# Tuning a minibinder against a THAP4-like heme-binding beta-barrel protein

The target is the THAP4-like heme-binding beta-barrel domain-containing protein from Clupeocephala.

Target sequence: MSCPFNHSAELNPAVLPLDWLLGSWCSDEPGEGSFPSIAPFYYTESLQFSHVGQPVINFMLQPGTNRVAFIIAQNSGLVEIEEGELTGQQLTLHSTSLARTSFARQISRHIQLRADGRLEQTVCMALEGQPLSQHLHITYRRAE

Starting binder: AYLVARSKIRIEGLPPESYKKPSPENIELAEKLAKKLEEEGDFDVVVVVVDDGSLDYLYNLEN

Predicted complex (target, then binder):
């Protein structure tokens, strides 16, 4: 049975939920985009994750409390919701609400911290009439 | 508790004037939804991502 209090020095960073994401990340090589109706393209991305609210309230993790949601705000005024699971330093997410995404019916997202310290994101999309396939892939290193 | 992620994307070959700043209204809506999901207790962490240009690029590709 898991301890409800994570206070001891024997606990490793893997029991902290999303602290491994915190801070700034910059793509280290151009990300790749692949969509059927356009030429493949390259892109760069910078990410900045920060805490909002009261970190003290979230002292303890319990087994089975690994559910995560992404809410992605689009410049067009639409919000996309993805839900999934956190396993160690890996997030696997699937769209549960795609209110106004004109290019995709389904989105699946995988984010992981690699052993070499790079953050990796892969986005798969099911475009209209097509199966889920990889459309975006990028890696990042921590920014200074 | 939740995290806020801010994302800035630059697509190779897309001119700089193609990018727009994040809408404050979108950010406020996303934060309201994040708080609602957190209050309902379904999730440990809700991430809000603010995108400053990638959706405008995707819409323009259809034209």
């Amino acid at each position: 049975m898991s301890c409800p209090f994570n206070h001891s020095a024997e606990l490793n960073p893997a029991v902290l939920p999303l602290d491994w994401l915190l801070g700034s990340w910059c793509s280290d090589e151009p990300g790749e985009g692949s969509f059927p109706s356009i030429a493949p393209f390259y892109y760069t991305e910078s990410l900045q994750f920060s805490h909002v609210g009261q970190p003290v309230i979230n002292f303890m993790l319990q087994p089975g409390t690994n559910r995560v949601a992404f809410i992605i705000a689009q410049n067009s005024g639409l919000v996309e919701i993805e839900e999934g699971e956190l396993t160690g330093q890996q997030l696997t997410l699937h769209s549960t609400s795609l209110a106004r995404t004109s290019f995709a019916r389904q989105i699946s997202r995988h984010i992981q911290l690699r052993a070499d310290g790079r953050l990796e994101q892969t986005v798969c999309m099911a475009l209209e009439g097509q199966p889920l396939s990889q459309h975006l892939h990028i890696t990042y290193r921590r920014a200074e | 508790a939740y995290l806020v992620a801010r994302s800035k994307i630059r697509i190779e070959g897309l001119p700089p004037e193609s990018y727009k700043k994040p809408s404050p209204e979108n950010i406020e809506l996303a934060e309201k939804l994040a708080k609602k999901l957190e209050e309902e207790g379904d999730f440990d962490v809700v991430v809000v991502v603010v995108d400053d240009g990638s959706l405008d690029y995707l819409y323009n590709l259809e034209n």

All structures and binding changes described here are computational predictions, not experimental observations.

## The helices and the end of the first strand

In the A30W/L55R/L61R variant, predicted recognition of the target is intact. In the binder's first helix, W30 rests on target A73, which alanine only grazed. In the second, R55 packs against target Q74 but brings its positive charge near target R109, while loop residue R61 loses leucine's contact with target I38. Gains and losses may cancel, and the starting design remains the parent.

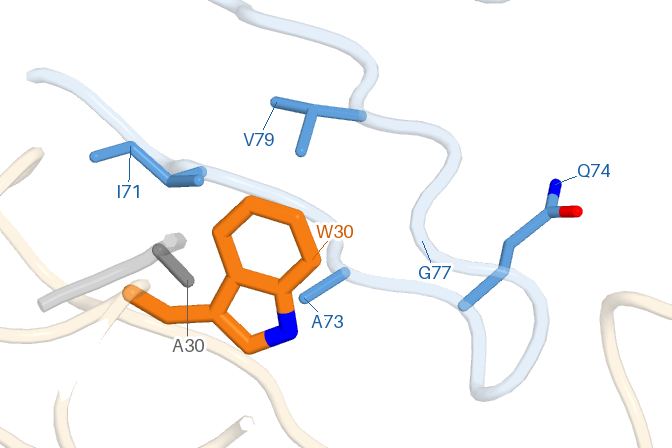
A30W beside target I71, A73 and V79, with the old side chain gray, the new one orange and target residues blue. Only one of the repeated predictions is pictured each time, with dashes for its possible hydrogen bonds; a bond that most other predictions lack is treated as absent in the text.

Assuming the binder acquires I11A/P22T, the complex is expected to be more stable. At the end of the first strand, A11 still meets target F41 and adds target Y43, although binder E12 loses its backbone hydrogen bond and packing with target Y42. Loop residue P22 only brushed target N75, whereas T22 settles against target A73. Either change could be responsible, and both carry forward.

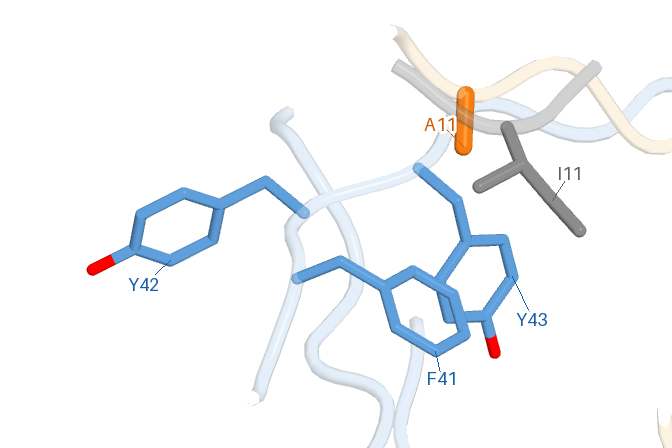
I11A next to target F41, Y42 and Y43.

Introduced into the binder's second helix, D56Q improves the predicted affinity. Aspartate packed against target Q74 and N75, while glutamine only skims target Q74 and S76, and binder L58 leaves target F35. These thinner contacts do not explain the gain, but Q56 joins the parent.

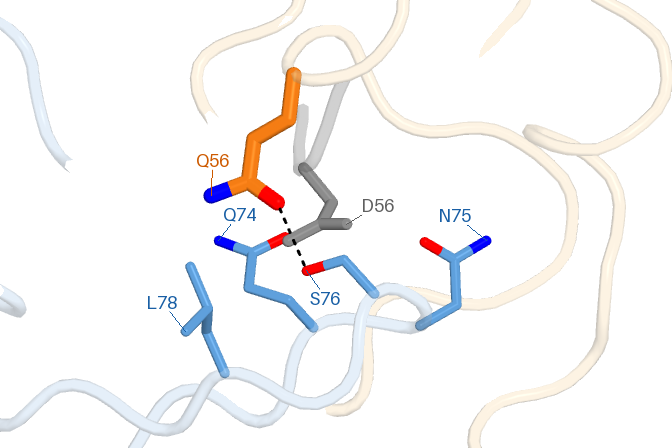
D56Q among target Q74, N75, S76 and L78.

## The paired strands and their surroundings

In the A5E/V48A variant, modelled recognition is far poorer. E5 keeps alanine's contact with target F49 but puts a carboxylate near target E45. Position 48, on the second strand, hardly reaches target I71 with either side chain. Charge repulsion is a plausible cause, though the trial does not isolate it. The parent stays.

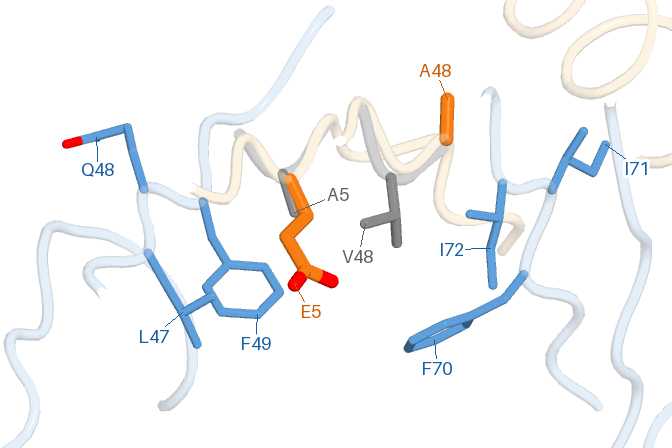
A5E and V48A with target L47 to F49 and F70 to I72.

With L29V/E38F/E62I, the complex is predicted to be less stable. In the first helix, V29 still touches target V79. Two glutamates without steady partners become hydrophobic contacts: F38 against target F59, and loop residue I62 against target F35. The added packing does not account for the decline, which might reflect the loss of surface charges. None of the changes is kept.

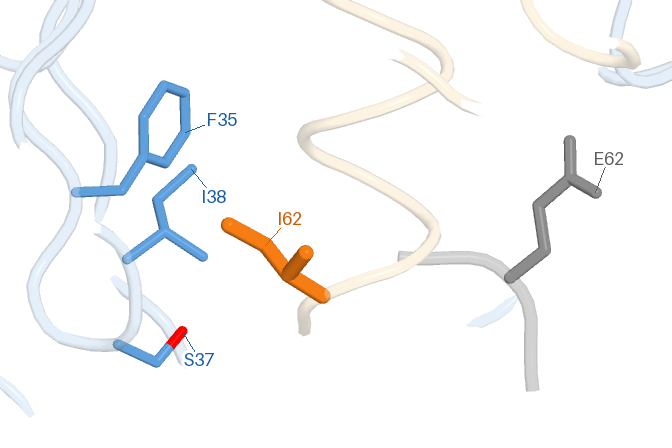
E62I near target F35, S37 and I38, with the old binder laid onto the new pose.

N26Q/V45T compromises the computed affinity. In the first helix, Q26 hydrogen bonds to the target backbone at G77 and L78, where asparagine used target Q74 and L78. On the second strand, T45 gains backbone pairing with target R67 and A69 and touches target L18. Elsewhere, binder T22, L29 and Y59 lose contacts with target N75, V79 and H135, respectively. Those losses may outweigh the local gains, and the pair is dropped.

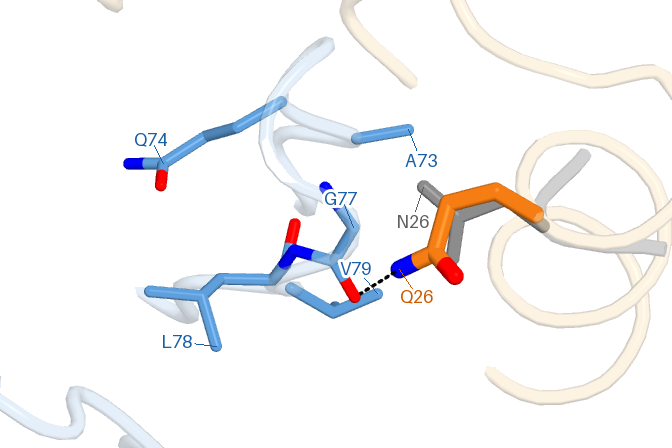
N26Q beside target A73, Q74, G77 and L78.

In the V47I variant, predicted recognition is poorer. This second-strand valine only grazes target I71 in the parent, whereas isoleucine packs against target V68 and F70 and pairs with the target backbone at A69 and I71. The contacts alone would suggest a gain, so perhaps the extra methyl group is awkward to accommodate. V47 stays.

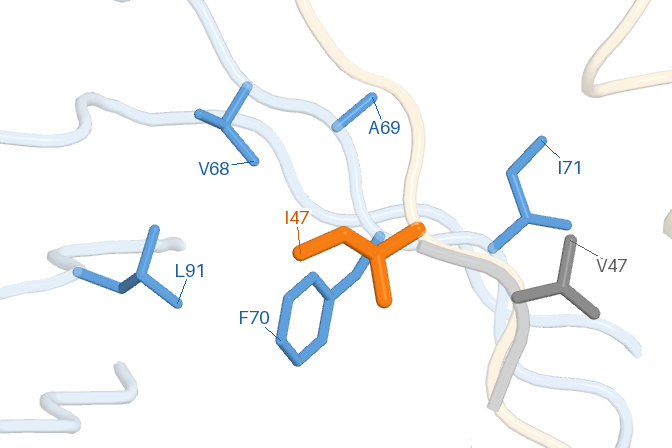
V47I alongside target V68, A69, F70 and I71.

If the binder acquires I9V/Y57K, the complex is expected to be less stable. V9 keeps the first strand's contacts with target Y43 and E45, using a smaller side chain. In the second helix, K57 hydrogen bonds to target N75 where tyrosine had no steady partner, but binder Y59 loses its hydrogen bond to target H135. Reduced bulk or that lost bond could matter, and the parent is retained.

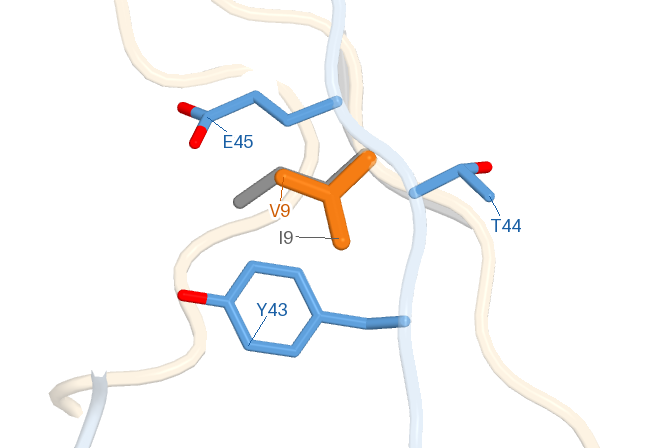
I9V against target Y43, T44 and E45.

## Around the second helix

Introduced into the binder, L55Y lowers the predicted affinity. Leucine lies against target F41 and L136, while tyrosine gives up both for glancing contacts with target I72, Q74 and R109. The bond from binder Y59 to target H135 also disappears. The rigid ring probably fits this hydrophobic patch less well, so L55 remains.

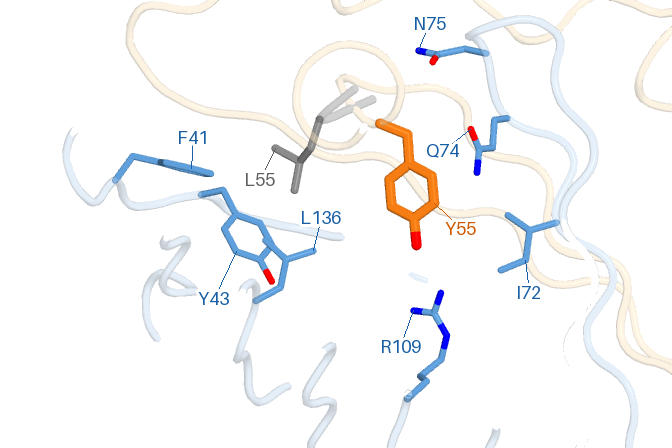
L55Y amid target F41, I72, Q74, R109 and L136.

In the D51E/Q56E variant, modelled recognition is better. D51 had no lasting contact, but E51 packs against target I72 and Q74 and extends the second strand's backbone bonding to target A73 and N75. E56 trades glutamine's faint contacts for packing against target F103. Both changes enter the parent. Position 56 is acidic again, which suggests that the earlier D56Q gain was not simply about removing charge.

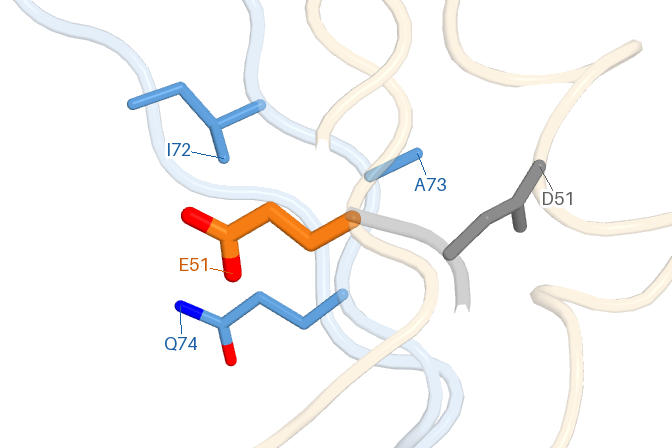
D51E by target I72, A73 and Q74, with the old binder superimposed on the new pose.

Given R6K/L58K, the complex is predicted to be less stable. K6 preserves the first strand's backbone bond to target Q48. K58 keeps leucine's contact with target F41 and adds target F35, but placing a charge among these aromatic rings may carry a desolvation cost. The two effects cannot be separated here, and neither change is adopted.

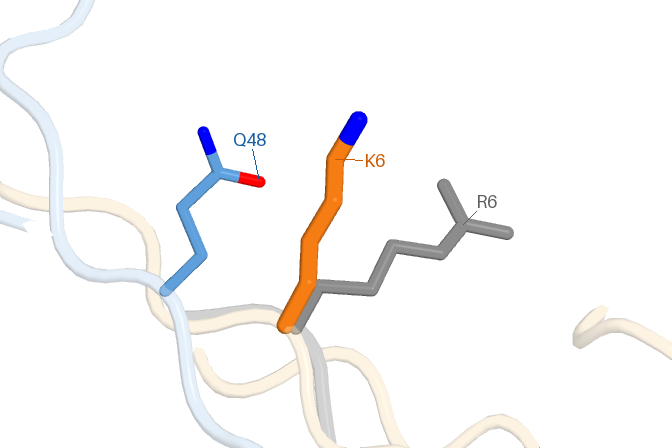
R6K opposite target Q48.

## The strand faces and adjoining loops

A5V/L29I leaves the computed affinity about the same. V5 adds target L47 to the existing contact with target F49, while I29 has a looser hold on target V79 than leucine did. A slightly larger nonpolar residue seems tolerable at position 5, although opposing effects could be hidden. The parent is unchanged.

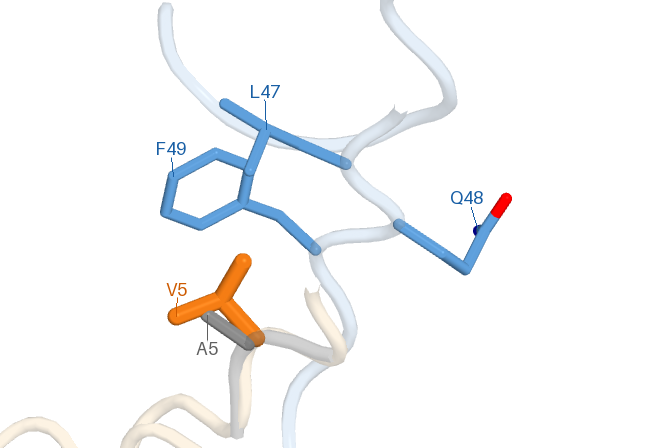
A5V beside target L47, Q48 and F49.

In the Y2N/N26Q/F43Y variant, predicted recognition is intact. N2 keeps the first strand's backbone bond to target V52 but packs against target V15 instead. Q26 again moves a hydrogen bond from target Q74 to G77. Loop residue Y43 retains phenylalanine's packing and adds a hydrogen bond to target E83. With no net benefit, these changes are left behind.

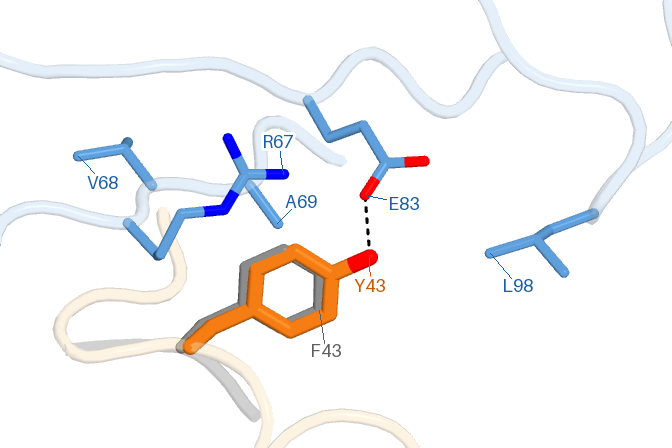
F43Y against target R67, V68, A69 and E83.

Assuming the binder acquires I9M/D44N/V49Y, the complex is expected to be more stable. M9 holds the same partners as isoleucine, target Y43 and E45. N44 keeps the loop's polar network and adds a bond to the backbone of target T65. On the second strand, Y49 preserves valine's backbone pairing and its packing against target F70 and I72, while reaching far enough to hydrogen bond with target Q121. Binder E56 also gains a salt bridge to target R100. Any of these could contribute, and all three changes carry forward.

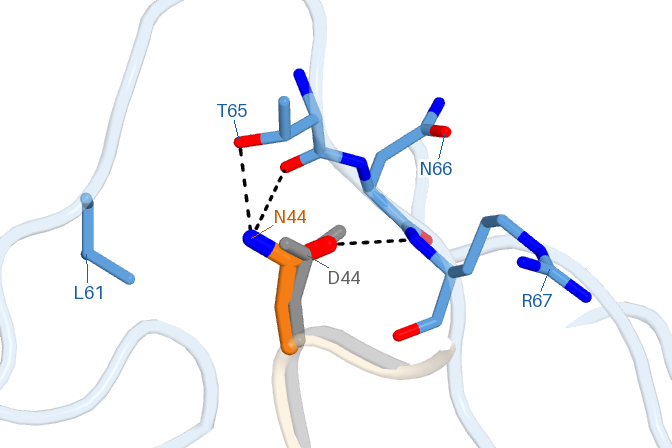
D44N near target T65, N66 and R67.

Introduced into the binder's terminal loop, E62L severely compromises the predicted affinity. Leucine finds target I38 where glutamate had no steady partner, but the pose shifts, separating binder E12 from target Y42 and binder T22 from target Q74. A hydrophobic residue here may favor a contact that competes with the rest of the interface, which would also fit the trial containing E62I. E62 is kept.

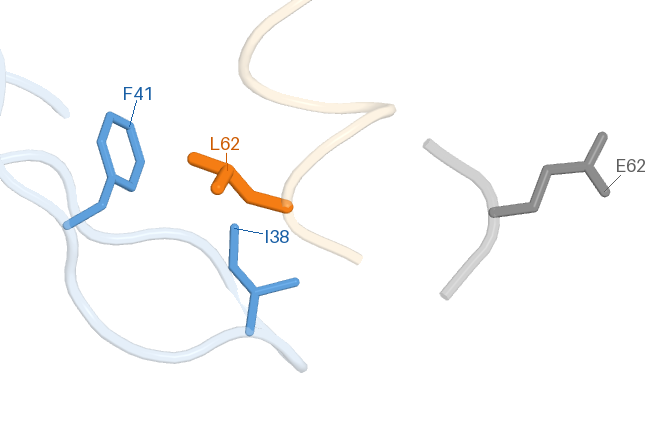
E62L near target I38 and F41, with the old binder overlaid on the new pose.

In the V50D variant, modelled recognition is far poorer. Both side chains only brush target A73, yet the binder moves: its E12 loses packing with target Y42, K20 leaves target N75, and T22 loses its bond to the backbone of target A73. Valine probably supports the second strand or the binder's core, roles that suit aspartate poorly. The parent stands.

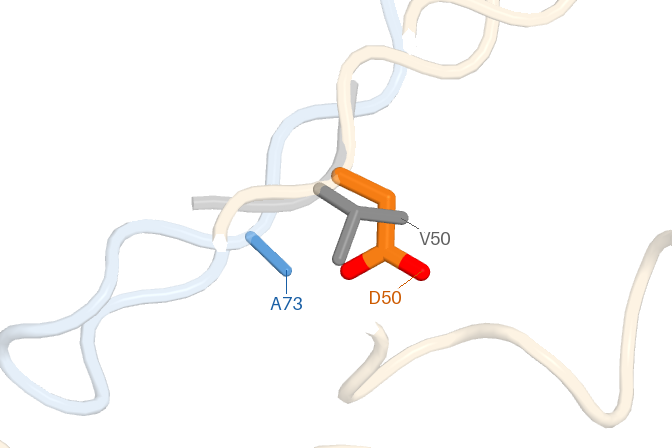
V50D next to target A73.

## The whole interface

The best design is the parent formed by I9M/D44N/V49Y. Relative to the start it carries I9M/I11A/P22T/D44N/V49Y/D51E/D56E, and it is predicted to bind far better.

Final binder: AYLVARSKMRAEGLPPESYKKTSPENIELAEKLAKKLEEEGDFNVVVVYVEDGSLEYLYNLEN

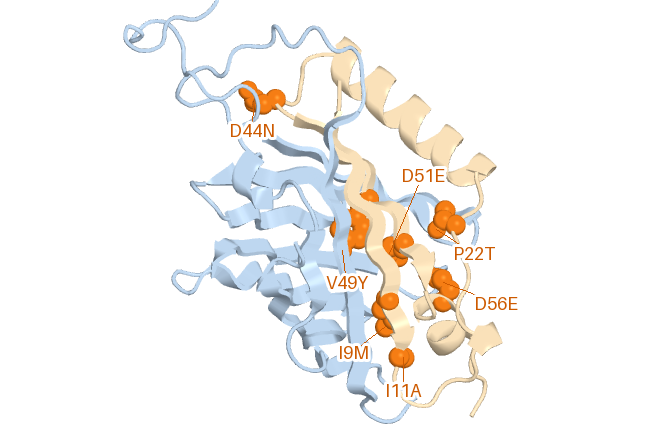
The final complex, with the target pale blue, the binder pale orange and side chains that differ from the start as orange spheres.

The predictions favor a binder whose two strands pair with the target's backbone. Binder positions 2 to 12 run along target V52 to Y42, and binder positions 44 to 51 follow target R67 to A73. The first strand suits a small nonpolar residue at 5, a longer hydrophobic one at 9 and alanine at 11. Along the second, the favored set is an aromatic ring at 43, asparagine at 44, valines at 47 and 50, tyrosine at 49 and glutamate at 51. Several of these preferences come only from combined changes.

Around the strands, binder T22 and N26 supply hydrogen bonds to the target backbone, and E51 and E56 form salt bridges with target R100 in the final model. Binder L55, L58 and Y59 cover target L136, F41 and F35, respectively, with Y59 also bonding to target H135.

The predictions most clearly disfavor aspartate at binder position 50 and leucine at 62, followed by isoleucine at 47 and tyrosine at 55. Charges at 5 and 58 are also suspect. A new local contact is a poor bargain when it disturbs the contacts already holding the binder in place.